The target was an L,D-TPase catalytic domain-containing protein from Ligilactobacillus.

Target sequence: MVSLNKLRSYATQIANPTHKTAANKNNNHQKQDTHTTTSNSVVDWRGPSENKPYPDVNKYPNMWVKVSTTDRRVYLMDGKKVLYTMLCSPGAKGQETPKGTFEIQPERGDNFFNQGSGEGANYWVSFKDHGIYLFHSVPVDKDGNYNEQEAKELGKSSNSHGCVRLSVSDAKWFYKNIKTGTKVVIE

Starting minibinder: MSSEVLRLLEELIRLLERYGRDRDAVRDRDRDRDRDRDRDRVFELYRELIDIIPVEVLLPYFMQYFAV

Here is the predicted structure of the unmutated complex.
Amino acid sequence: MVSLNKLRSYATQIANPTHKTAANKNNNHQKQDTHTTTSNSVVDWRGPSENKPYPDVNKYPNMWVKVSTTDRRVYLMDGKKVLYTMLCSPGAKGQETPKGTFEIQPERGDNFFNQGSGEGANYWVSFKDHGIYLFHSVPVDKDGNYNEQEAKELGKSSNSHGCVRLSVSDAKWFYKNIKTGTKVVIE
Amino acid sequence: MSSEVLRLLEELIRLLERYGRDRDAVRDRDRDRDRDRDRDRVFELYRELIDIIPVEVLLPYFMQYFAV
């Protein structure tokens, strides 16, 4: 748990502007396993969704992202052309992923853990509310281990709390390559 | 400016402290209802504060409780 003492120190700094408090960060680093598809009855939630290279974002400066909550897919688009299709799991009924047109926000990071839900994820990228609605990997537990029961549902069910869950490989690529300001349309 | 922001931050700190304590408590309907109210108020505070306070200061505290 991130200590509230650092937030209190910031509040003191606002009230007394001659004080300065350096931000303290706390993170857990999760190494991604390199992995091949192991079972023909199991979704490969660790690997890339297609058997082709990811698109080079420098070749497609106008690439945009389309999320179909019905298909449970993320499409990397150039105009009307689909460049790459990713499996995803968006928000469950009652916790739907927000629909509409958004842009990738500046906030992203290696991992997070939500103490209330007992779930976290790796390779997150914000698209709404500056760190609240995210693209990220299939969920991890407090120790950084993937929740395999939920990961196996990738592309088959809408089981998140509103964020867009991706395979580990797809989330890592998205995190490293999709630029701030990229258009996101969620239908 | 700083007086209102400080008030909002102090309320946020109190809610996060309560949320952390109540998370570890025995789950029941009344505690779930109280947590839902606290969560909703924290989101309200977050939306007001992100235009005033650097997001990197607020983000770790919100993600710990509320990232989805």

Nothing was measured at the bench: all structures and effects on binding were computational, predicted by a model.

## Mutant 1

With Y to R at position 19, F to R at 43 and Q to F at 64, the binder behaved in the model as a weaker one. Neither it nor the starting design had a dependable placement on the target, so contacts could not tell us why. The starting design remained the parent.

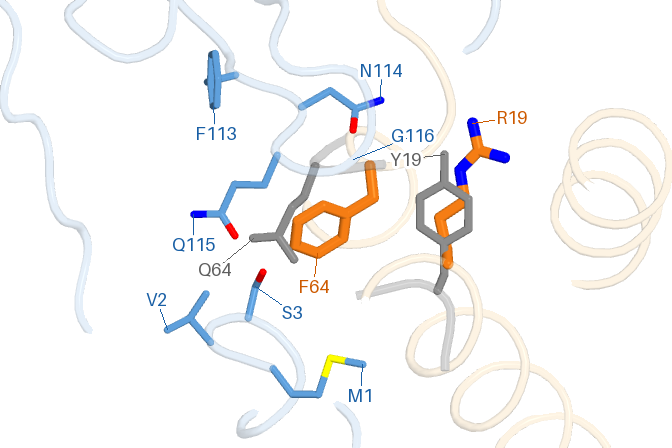
Binder replacements at 19 and 64 near target M1, V2 and N114, with old side chains gray, new ones orange and target residues blue. Dashes in these pictures mark polar contacts in a single prediction; the text counts only contacts that most of the models share.

## Mutant 2

It seemed that G to E at position 20, with F to R at 66, left predicted affinity far higher. A definite binding mode appeared, with the binder's E20, in the first helix, against target M1.

R66, in the binder's tail, lay against target F112 and L134. It hydrogen-bonded to the backbone of target G131 and I132, while its own backbone bonded to target N114. Arginine offers a greasy stem and a hydrogen-bonding tip, which plausibly suited this site, though the two replacements shared the credit. This became the parent.

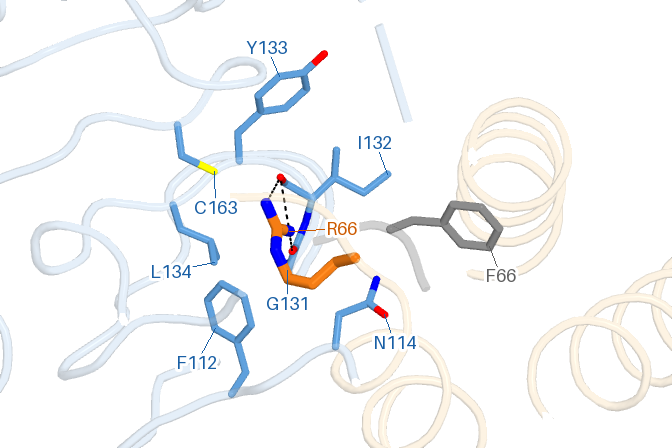
F to R at binder position 66, with target F112, G131, I132 and L134.

## Mutant 3

Three first-helix replacements, L to R at position 6, Y to E at 19 and E to D at 20, left predicted binding about as it was. The binder's Y19 had hydrogen-bonded to target N114 and S117, whereas glutamate only grazed target G116. Positions 6 and 20 loosened their hold on target A11 and M1, respectively. Those contacts were apparently dispensable here, and the parent was kept.

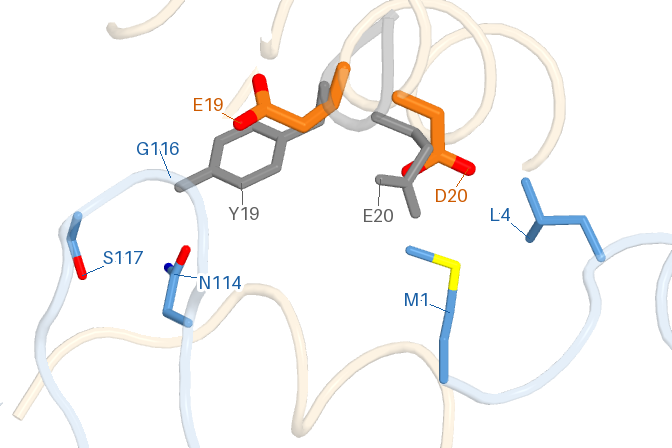
Binder replacements at 19 and 20, with target M1, N114, G116 and S117.

## Mutant 4

In silico, the affinity of the mutant with Q to F at position 64 and R to F at 66 fell far below the parent's. No reliable placement survived. The binder's Q64, in the third helix, had hydrogen-bonded to the backbone of target V2. Phenylalanine's side chain could replace neither that bond nor the arginine's, a likely reason for the fall.

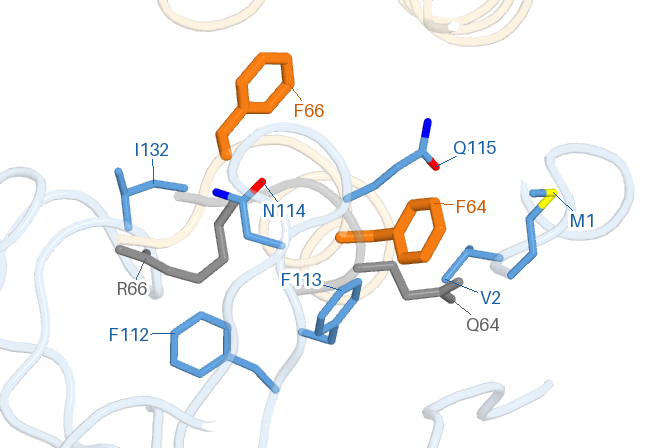
Phenylalanines at binder positions 64 and 66, with target V2, F112 and I132.

## Mutant 5

Modeling suggested that, upon Y to H at position 19, I to L at 50 and L to R at 59, the binder lost much of its affinity. The model could no longer settle on a complex. In the parent, I50 had rested on target D129 and H130, and L59 on target E107. An arginine beside that glutamate might have looked attractive, but any benefit was not enough, and the culprit stayed unidentified.

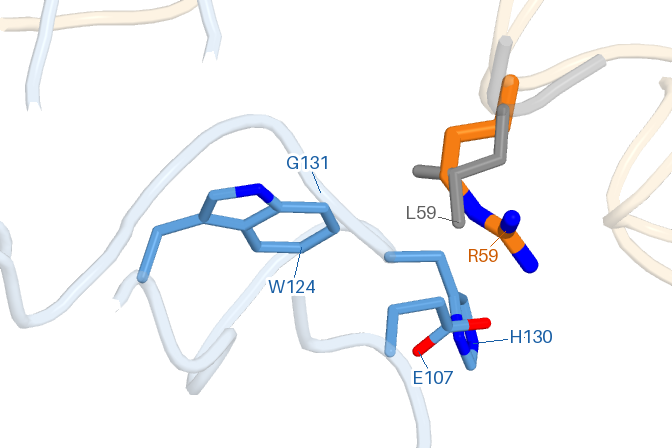
L to R at binder position 59, with target E107, W124 and H130.

## Mutant 6

After R to E at position 39, Q to I at 64 and R to E at 66, the binder was predicted to bind far more loosely. Its placement became uncertain. The binder's R39 had only brushed target N114, making the other two likelier causes. Isoleucine had no side-chain hydrogen bond to offer, and glutamate could not donate to the target backbone as R66 had.

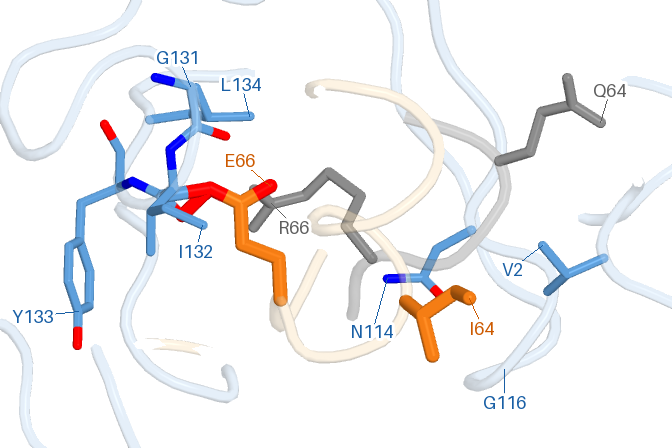
Binder replacements at 64 and 66, with target V2, G131 and I132.

## Mutant 7

The mutant with E to P at position 56, F to I at 62 and Y to M at 65 behaved as a much improved binder in the model. These third-helix sites explained little. Position 56 had no lasting target contact either way, I62 touched target G131 and I132 less than phenylalanine had, and M65 kept the backbone bond to target N114.

Elsewhere, the binder's Y19 and D24 gained hydrogen bonds to target Q115, and its L12 met target L7, while its I50 left target D129. Perhaps the whole binder had settled differently. All three replacements were carried forward.

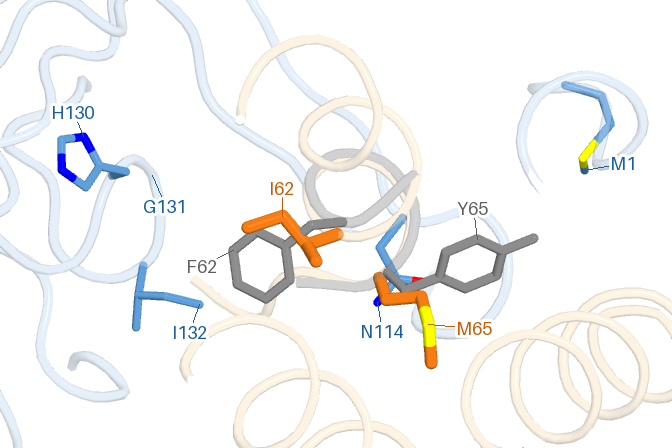
Binder replacements at 62 and 65, with target N114, G131 and I132.

## Mutant 8

R to E at position 66, with V to A at 68, appeared to leave predicted affinity far lower. The complex lost its definition. The binder's terminal V68 had nestled among target F112, E119, G120 and P139. Alanine would fill less of that space, probably compounding the loss of the arginine's bonds.

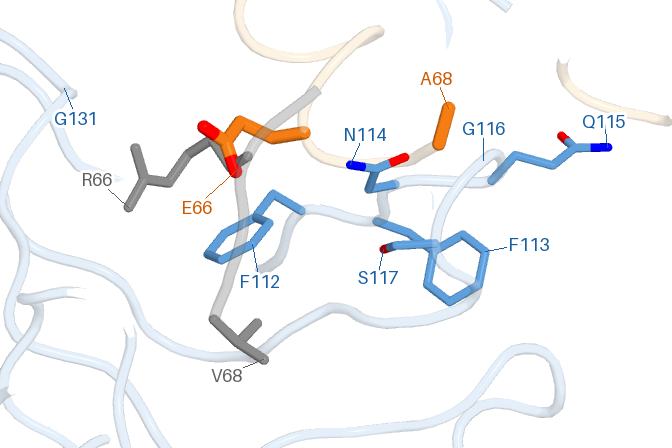
Binder replacements at 66 and 68, overlaid on the parent's pose near target F112, N114 and G131.

## Mutant 9

F to R at position 43, I to W at 62 and V to M at 68 strengthened predicted binding. The binder's R43, in the second helix, kept the contact with target I132. Its W62 also lay against that residue and hydrogen-bonded to the backbone of target G131, something isoleucine's side chain could not do.

M68 retained valine's contacts, reached target H136 and added backbone bonds to target H161. A longer, flexible side chain seemed to suit this pocket, although no replacement was tested alone. This became the parent, with all three.

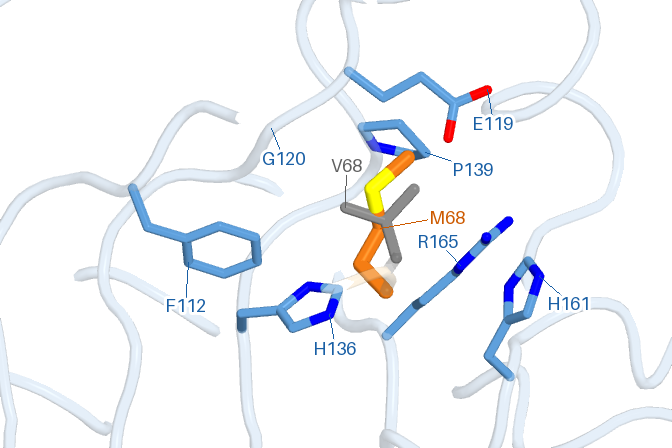
V to M at binder position 68, with target F112, H136, P139 and H161.

## Mutant 10

With Y to I at position 61 and R to V at 66, computed affinity declined steeply. This time the complex held, so we could see what went missing. The binder's Y61 had spread across target V2, S3, L4 and L7, whereas isoleucine reached only S3 and L7. V66 kept the backbone bond to target N114 but none of arginine's other contacts, and the binder's bonds to target Q115 also vanished. Both side chains were probably too short.

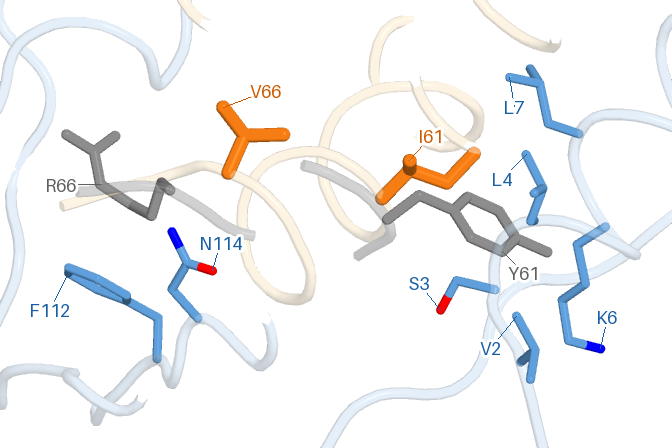
Binder replacements at 61 and 66, with target V2, L4, L7 and F112.

## Mutant 11

Upon I to R at position 13 and R to E at 47, modeling suggested a large loss of affinity. No convincing complex remained. The binder's I13 had lain against target L7 and R8, and its R47 had formed a salt bridge with target D129. Each replacement would have brought like charges together, so either could have been responsible.

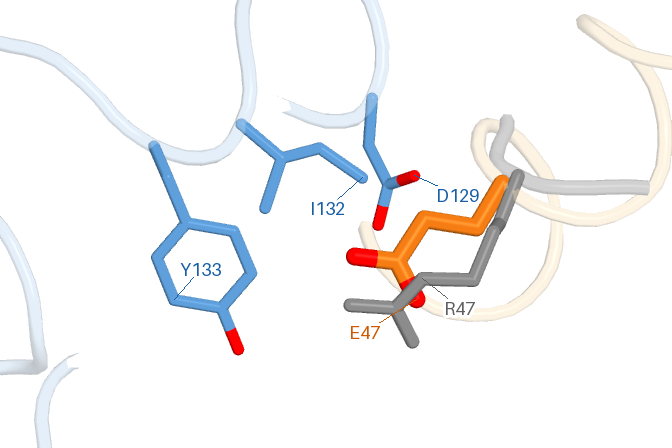
R to E at binder position 47, overlaid on the parent's pose near target D129 and I132.

## Mutant 12

After L to I at position 9, E to D at 20 and Y to F at 61, the binder was expected to bind much as before. Its I9 still met target L7 and A11, and D20 rested on target M1. F61 lost the hydrogen bond to target S3 but covered the same four residues, suggesting that the ring mattered more than the hydroxyl. The parent stayed.

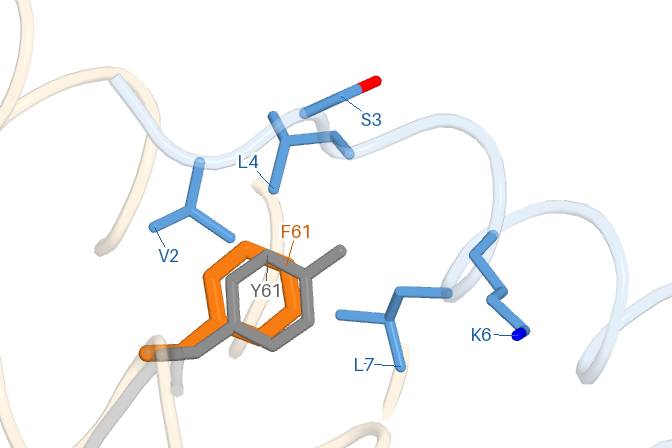
Y to F at binder position 61, with target V2, S3, L4 and L7.

## Mutant 13

The mutant with S to F at position 2 and Q to Y at 64 behaved in the model as a severely compromised binder. It found no clear position on the target. The binder's S2 had only skimmed target I14, and its Q64 had rested on target V2. The rings may have crowded these sites, but such modest contacts did not explain so large a drop.

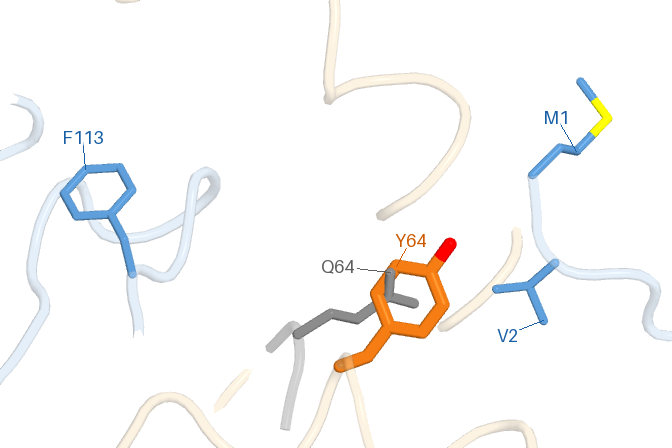
Q to Y at binder position 64, with target M1, V2 and F113.

## Mutant 14

I to Q at position 53, with R to N at 66, seemed to leave predicted affinity much lower. The binding mode dissolved. The binder's I53, in a loop, had given target Y10 a hydrophobic partner. Asparagine at 66 could donate hydrogen bonds, but presumably lacked arginine's reach.

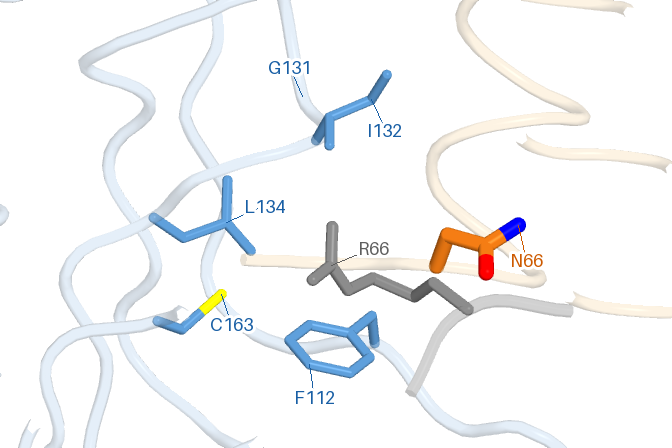
R to N at binder position 66, overlaid on the parent's pose near target F112, G131 and I132.

## Mutant 15

L to I at position 16, Q to H at 64 and R to P at 66 greatly weakened predicted binding. Again the placement was unresolved. The binder's L16 had touched target L4, and its Q64 target V2. Proline at 66 removed both arginine's side chain and the backbone NH, making it a strong suspect, though not a proven one.

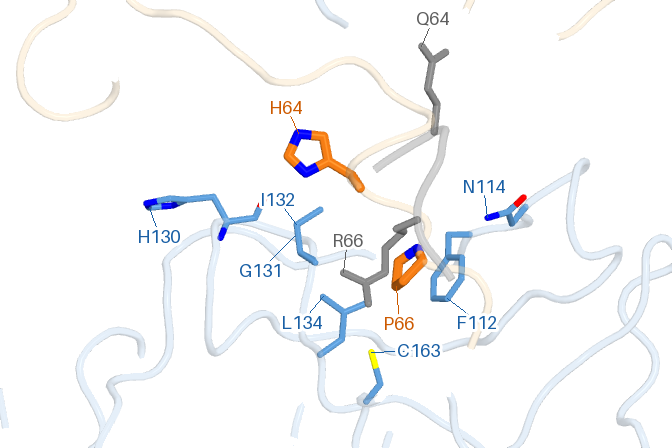
Binder replacements at 64 and 66, with target F112, N114 and I132.

## What the predictions favored

The best design was mutant 9, predicted to bind far better than the start. It carried E20, R43, P56, W62, M65, R66 and M68.

Final sequence: MSSEVLRLLEELIRLLERYERDRDAVRDRDRDRDRDRDRDRVRELYRELIDIIPVPVLLPYWMQMRAM

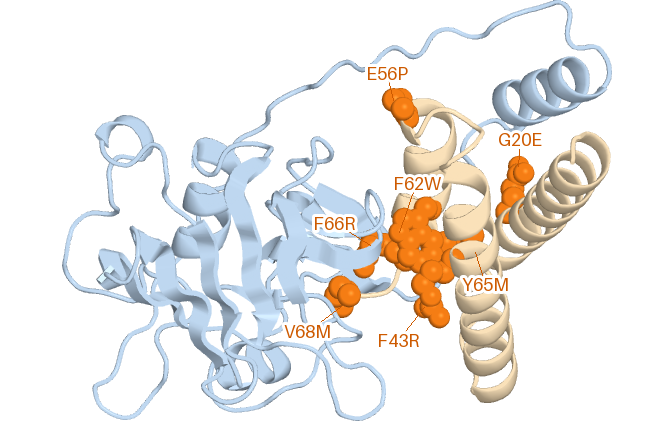
The final complex, with the target pale blue, the binder pale orange and side chains that differ from the start as orange spheres.

The predictions favored a binder anchored by its C-terminal end. Position 66 called for arginine, lying against target F112 and L134 and bonding to the backbone of target G131 and I132. Every mutant that gave it up fared far worse, though always alongside other replacements. The best combination also had a long hydrophobic side chain at 68, by target H136 and P139, and tryptophan at 62, bonding to target G131.

Against the target's N-terminal stretch, the model favored an aromatic ring at binder position 61, with hydrophobic residues at 9, 13 and 16. It also appeared to prefer keeping the binder's Q64 by target V2, I53 by target Y10, and the positive R47 opposite target D129. Binder position 20 accepted either acidic residue.

The things to avoid, as far as these combined replacements showed, were shortening the side chains at 61, 66 or 68, putting rings at 64, and placing like charges opposite target R8 or D129.